# Substitutions in a nanobody designed against a lipoyl-binding domain

The target is a bacterial lipoyl-binding domain-containing protein.

Target sequence: MAEEIVEAPMRGRVIRVHVQSGSRVNEGDKICDIEALKLEVPILATVSGTVKTIHVSAGQTVEGGDPLAVIGE

Starting nanobody, numbered sequentially: EVQLVESGGGLVQPGRSLTLSCAASGFADSILLDGWYRQAPGKQRELVAAIQGERPGYADSVKGRFTISRDNAKNSIYLQMNSLRPEDTALYYCARYLLLGKTARFVWGQGTQVTVSS

In silico complex, binder last:
């Protein structure tokens, strides 16, 4: 069974995390919001599945390409 | 299939101005963020200006000198760059973070070179 890593699309500061390990998500559901240049950008699930891991918490700075979440079966 | 094409780059002297244009084509269900990134040699790409709806945001290094705008009728994004400095020398990319169906993705232009030099 393949796992999908949801990566940060850009540098930003995590404002909110909307899911936790064990959460069921559908493609397009919000995983978290990040702030860039004082603007809020939603980060969305790339596949449907169960959140296996959340790598970030509110207040954390991420770089583009950093892993945010792992979604599996 | 959204495409972005930048134009307006060039070689200019310090203190001069340039306007960068980004022509967008293709369909998206919504636009989550439009922005201008730049990358100087040996450095990471950085977001310098972004716009969400009518709300702009700027990196501290360009605030007060650069203005981002969007013309929805022309499907175009602009960056007015005033009081240019040698430190602004970089390849400038237009980028759009968009939603198509349930998928959010970045689309990038090819970049336009801005060189500020005596």
């Amino acid at each position: 069974m393949a796992e999908e890593i949801v990566e940060a699309p850009m540098r930003g500061r995590v404002i909110r995390v909307h899911v936790q390990s064990g959460s069921r998500v559908n493609e397009g559901d919000k995983i978290c919001d990040i702030e860039a240049l004082k603007l809020e950008v939603p980060i969305l699930a790339t596949v449907s599945g169960t959140v296996k891991t959340i790598h970030v918490s509110a207040g954390q700075t991420v770089e583009g390409g950093d892993p945010l979440a792992v979604i599996g079966e | 299939e959204v495409q972005l094409v930048e134009s307006g780059g060039g070689l200019v002297q310090p203190g001069r101005s340039l306007t960068l244009s980004c022509a967008a084509s293709g369909f998206a269900d919504s636009i989550l963020l439009d922005g201008w990134y730049r990358q100087a040699p040996g450095k990471q790409r950085e977001l310098v200006a972004a716009i969400q709806g009518e709300r702009p945001g700027y990196a501290d290094s360009v605030k007060g000198r650069f203005t981002i705008s969007r013309d929805n009728a022309k499907n175009s994004i602009y960056l007015q760059m005033n009081s240019l400095r040698p430190e602004d020398t970089a390849l400038y990319y237009c980028a759009r973070y968009l939603l198509l169906g349930k998928t959010a993705r970045f689309v990038w232009g090819q970049g336009t070179q801005v060189t500020v030099s005596s």

All structures and binding changes described here are computational predictions, not experimental observations.

## Lysine 102 to tyrosine

Nanobody Lys102, in CDR3, rests against target Glu27. Tyrosine here is predicted to weaken binding, so the starting design remains the parent sequence. The ring still meets Glu27, and nanobody Arg55 gains a hydrogen bond to the target Lys38 backbone. Losing a positive charge beside the glutamate may outweigh that gain.

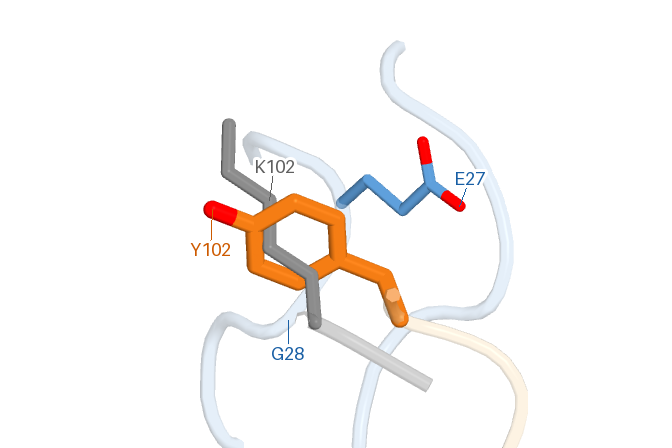
Lysine 102 (gray) to tyrosine (orange), with target Glu27 and Gly28 (blue). Throughout, dashed lines are the polar contacts of just the one model drawn; the text counts only contacts that most of the models share.

## Lysine 102 to histidine

The same lysine beside target Glu27 becomes histidine. This variant is predicted to bind more weakly and is dropped. His102 keeps the contact and forms a backbone-to-backbone hydrogen bond with target Gly28, while nanobody Leu33 loses target Leu39. Histidine is mostly neutral, again suggesting that charge matters.

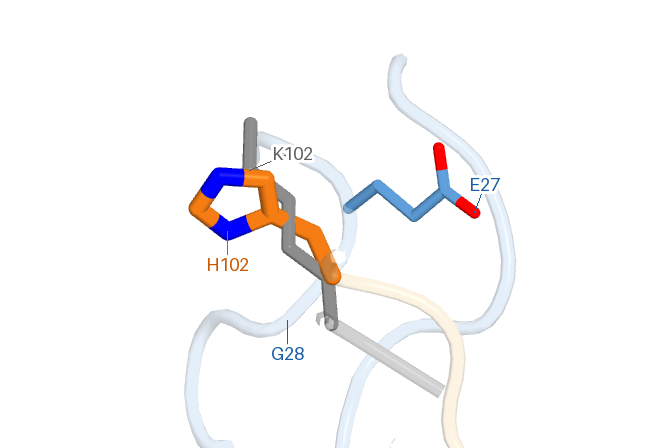
Lysine 102 to histidine, beside target Glu27 and Gly28.

## Tyrosine 97 to glutamate

Tyr97, in CDR3, lies against target Pro9 and Val41. Glutamate is predicted to be severely damaging and is not retained. The variant cannot be placed reliably on the target, perhaps because a charged group is costly to bury against these nonpolar residues.

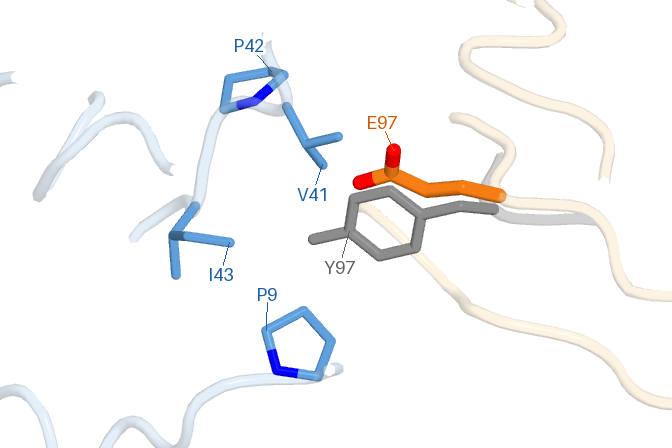
Tyrosine 97 to glutamate, overlaid on the parent's pose, with target Pro9, Val41, Pro42 and Ile43.

## Leucine 33 to aspartate

In CDR1, Leu33 contacts target Met10, Leu39 and Val41. Substituting aspartate is predicted to weaken binding greatly, and leucine stays. A short, charged side chain probably both underfills this hydrophobic patch and resists giving up its water.

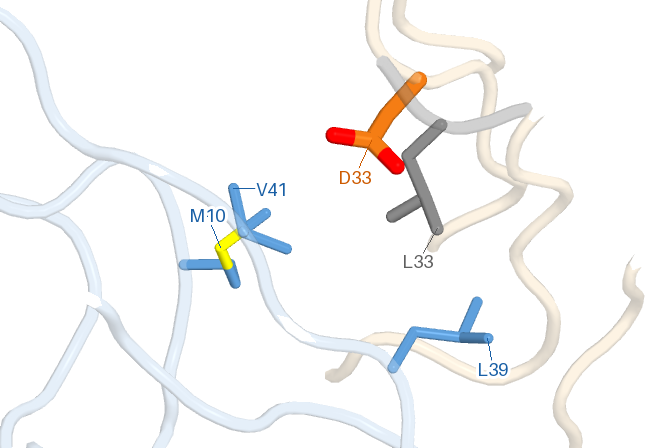
Leucine 33 to aspartate, facing target Met10, Leu39 and Val41.

## Leucine 32 to tyrosine

The neighbouring CDR1 residue, Leu32, only grazes target Pro42. The tyrosine variant is predicted to bind more tightly and becomes the parent sequence. Tyr32 sits firmly against Pro42, plausibly because aromatic faces stack well on proline rings.

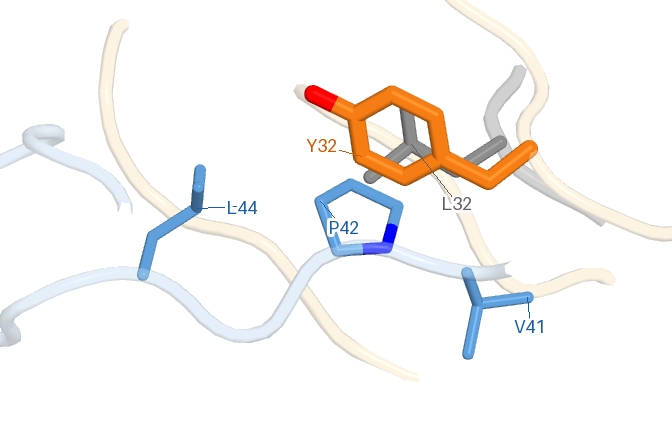
Leucine 32 to tyrosine, with target Val41, Pro42 and Leu44.

## Tyrosine 32 to methionine

Methionine replaces the new tyrosine lying on target Pro42. Binding is predicted to weaken, so Tyr32 is kept. Met32 still reaches the proline, but nanobody Tyr97 loses target Met10, and nanobody Lys63 nears the like-charged target Lys38. Taken with leucine, this suggests a ring serves better than a flexible chain.

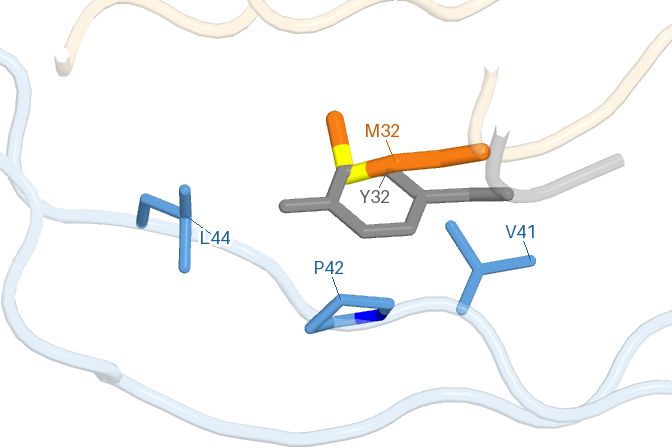
Tyrosine 32 to methionine, near target Val41, Pro42 and Leu44.

## Arginine 55 to lysine and phenylalanine 106 to tyrosine

Arg55, in CDR2, contacts target Leu39, and Phe106, in CDR3, covers target Pro9 and Met10. Changing them to lysine and tyrosine, respectively, is predicted to be very damaging, and neither is kept. Both retain their partners, but nanobody Leu33 loses Leu39, nanobody Tyr97 loses Pro9 and Met10, and nanobody Lys63 approaches target Lys38. Disturbed packing nearby may be responsible, though neither substitution can be singled out.

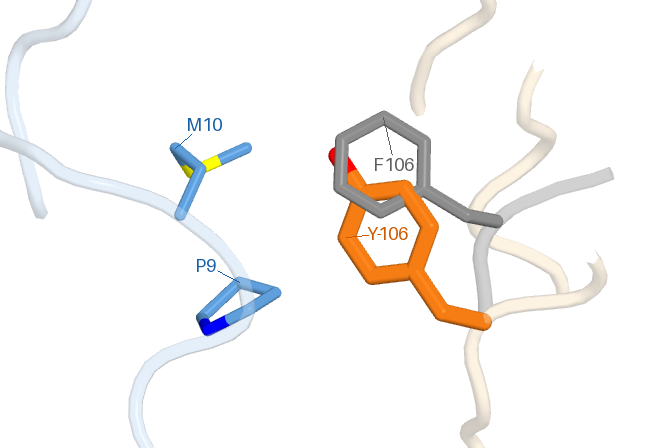
Phenylalanine 106 to tyrosine, with target Pro9 and Met10.

## Threonine 103 to methionine

CDR3 residue Thr103, initially hydrogen-bonded to target Glu27, only brushes it in the parent sequence. Methionine is predicted to strengthen binding and is carried forward. It lies against target Glu27 and Thr46, so its longer reach may bury more surface.

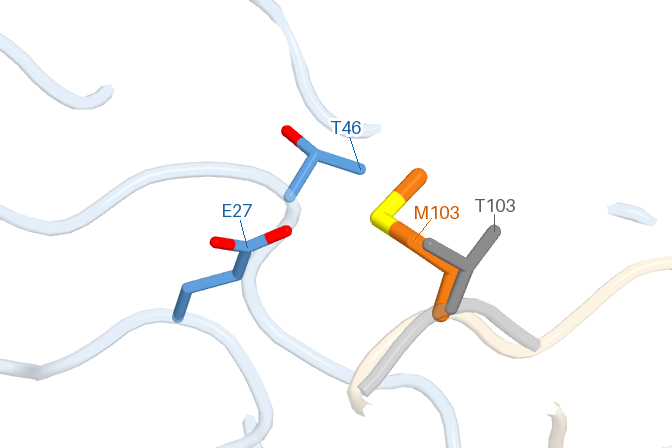
Threonine 103 to methionine, beside target Glu27 and Thr46.

## Arginine 105 to lysine

Arg105, in CDR3, has no consistent target partner. Lysine is predicted to be tolerated, with binding about level, and is not adopted. It likewise makes no lasting contact. Nanobody Met103 loses target Thr46, suggesting that this contact contributes little.

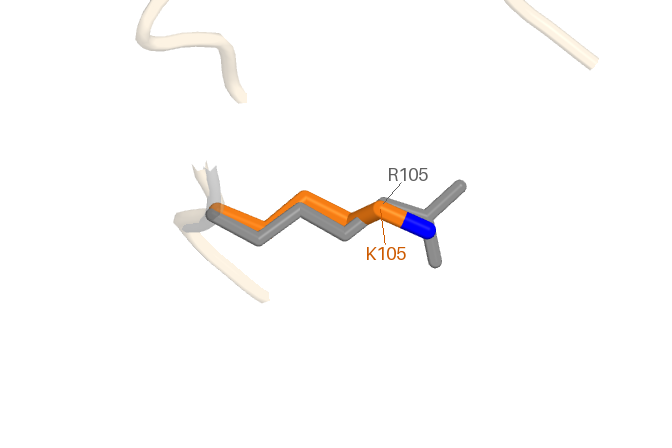
Arginine 105 to lysine, with no target residue near enough to show.

## Proline 56 to threonine and leucine 98 to tyrosine

Pro56, in CDR2, skims target Leu39, while Leu98, in CDR3, makes no persistent target contact. Threonine at 56 with tyrosine at 98 is predicted to be advantageous, and both enter the parent sequence. Neither engages the target more than before, but nanobody Tyr32 now reaches target Val41. The benefit may come indirectly through loop shape and cannot be assigned to either substitution.

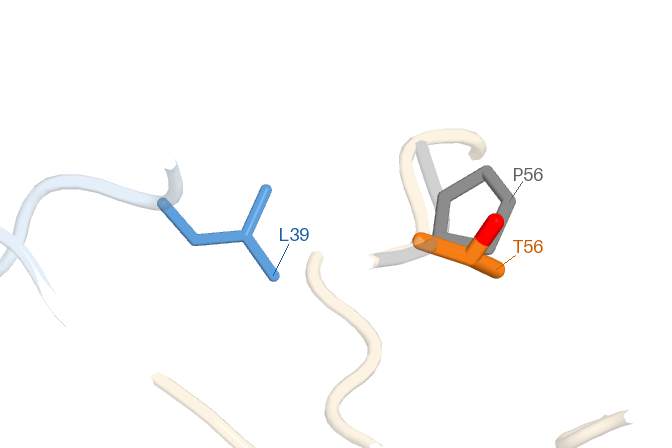
Proline 56 to threonine, near target Leu39.

## Phenylalanine 106 to isoleucine

Isoleucine replaces the CDR3 ring covering target Pro9 and Met10. Predicted binding is essentially unchanged, and Phe106 stays. Ile106 preserves both contacts, so nonpolar bulk appears sufficient here.

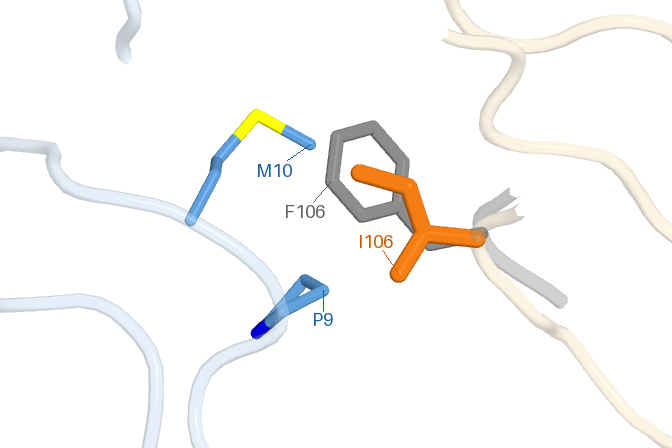
Phenylalanine 106 to isoleucine, facing target Pro9 and Met10.

## Arginine 55 to tryptophan and alanine 104 to serine

Nanobody Arg55 lies along target Leu39, and Ala104, in CDR3, meets target Leu44. With tryptophan and serine in their places, the variant is predicted to bind far more weakly and is discarded. Trp55 hardly reaches Leu39, and Ser104 holds no stable contact. Nanobody Tyr32 gains Leu44, but both it and nanobody Leu33 lose target Val41. Added bulk at 55, polarity at 104, or both could be responsible.

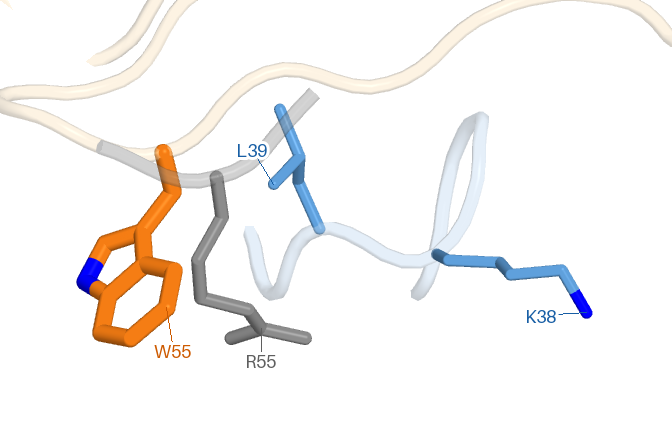
Arginine 55 to tryptophan, with target Lys38 and Leu39.

## Tyrosine 97 to leucine

Nanobody Tyr97 now contacts target Pro9, Met10 and Val41 and hydrogen-bonds to the target Pro42 backbone. Leucine is predicted to weaken binding sharply and is rejected. It keeps only Pro9, while nanobody Tyr32 and Leu33 lose Val41 and nanobody Ala104 loses target Leu44. Tyrosine's reach and hydroxyl probably help anchor the surrounding interface.

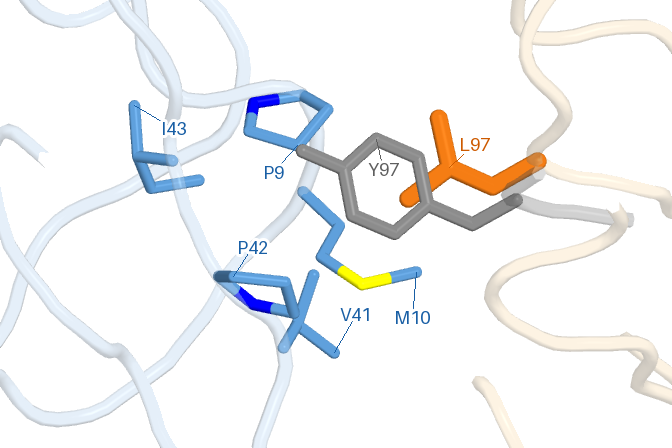
Tyrosine 97 to leucine, with target Pro9, Met10, Val41, Pro42 and Ile43.

## Leucine 33 to valine

Valine replaces nanobody Leu33 against target Met10, Leu39 and Val41. The substitution is predicted to be highly damaging, leaving the parent sequence unchanged. Val33 reaches only Val41. Nanobody Tyr32 trades Val41 for target Leu44, nanobody Tyr97 and Ala104 lose Met10 and Leu44 respectively, and nanobody Lys63 nears target Lys38. Valine, like aspartate, is apparently unable to fill the patch.

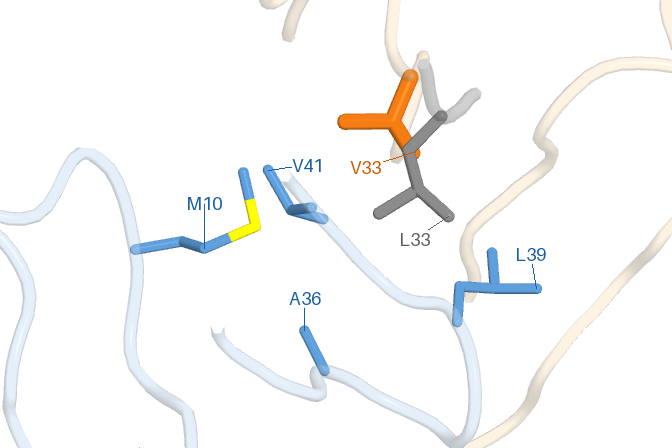
Leucine 33 to valine, with target Met10, Ala36, Leu39 and Val41.

## Tyrosine 97 to tryptophan

Tryptophan replaces nanobody Tyr97, which touches target Pro9, Met10 and Val41 and bonds to the Pro42 backbone. This variant is predicted to bind much more weakly and is set aside. Trp97 retains all these interactions, and only nanobody Tyr32's contact with Val41 disappears. The contacts do not explain so large a loss, although the bigger ring may cause strain.

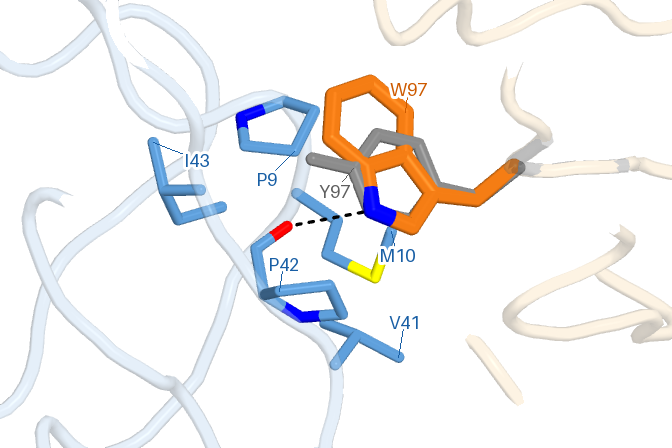
Tyrosine 97 to tryptophan, among target Pro9, Met10, Val41, Pro42 and Ile43.

## Glutamine 52 to lysine

Gln52, in CDR2, rests on target Leu39 and hydrogen-bonds to the target Glu40 backbone. Lysine is predicted to be tolerated without clear gain, so glutamine remains. Lys52 preserves both interactions, and nanobody Tyr97 adds packing against target Pro42. Either long hydrogen-bond donor seems adequate.

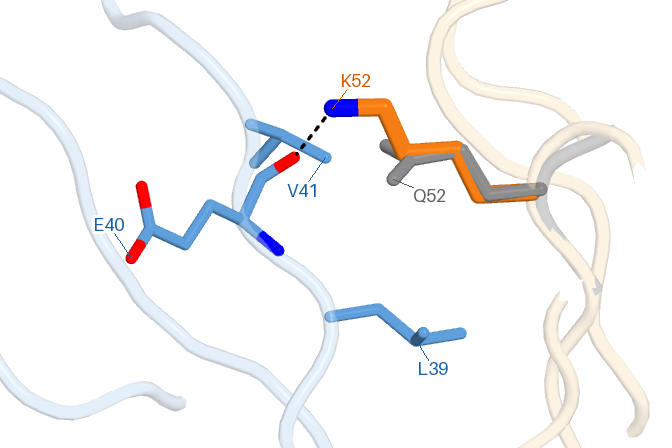
Glutamine 52 to lysine, beside target Leu39, Glu40 and Val41.

## The final design and what the target favors

The best design combines leucine 32 to tyrosine, proline 56 to threonine, leucine 98 to tyrosine and threonine 103 to methionine. It is predicted to bind far more tightly than the starting nanobody, through a confidently modelled interface.

Final sequence: EVQLVESGGGLVQPGRSLTLSCAASGFADSIYLDGWYRQAPGKQRELVAAIQGERTGYADSVKGRFTISRDNAKNSIYLQMNSLRPEDTALYYCARYYLLGKMARFVWGQGTQVTVSS

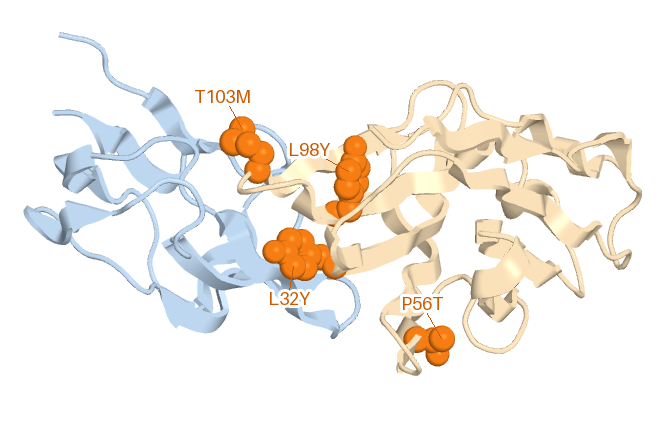
The final complex, with the target pale blue, the nanobody pale orange and substituted side chains as orange spheres.

The predictions favor closely fitted nonpolar packing over target Pro9, Met10, Leu39, Val41 and Pro42. On the nanobody, this means tyrosine at 97, with its hydrogen bond to the target backbone, leucine at 33, an aromatic ring at 32, and phenylalanine or isoleucine at 106.

Around that core, they favor a long hydrogen-bond donor at 52 and a positive charge at 102, beside target Glu27. Nanobody Leu47 (framework), Arg55 and Ala104 cover target Leu37, Leu39 and Leu44, respectively. Met103 and the Thr56–Tyr98 pair are also favored, although none is among the final design's firm contacts.

The models argue against acidic or smaller residues at 33 and 97, and against tryptophan at 97. Replacing Arg55 warrants caution, though it is tested only in double substitutions.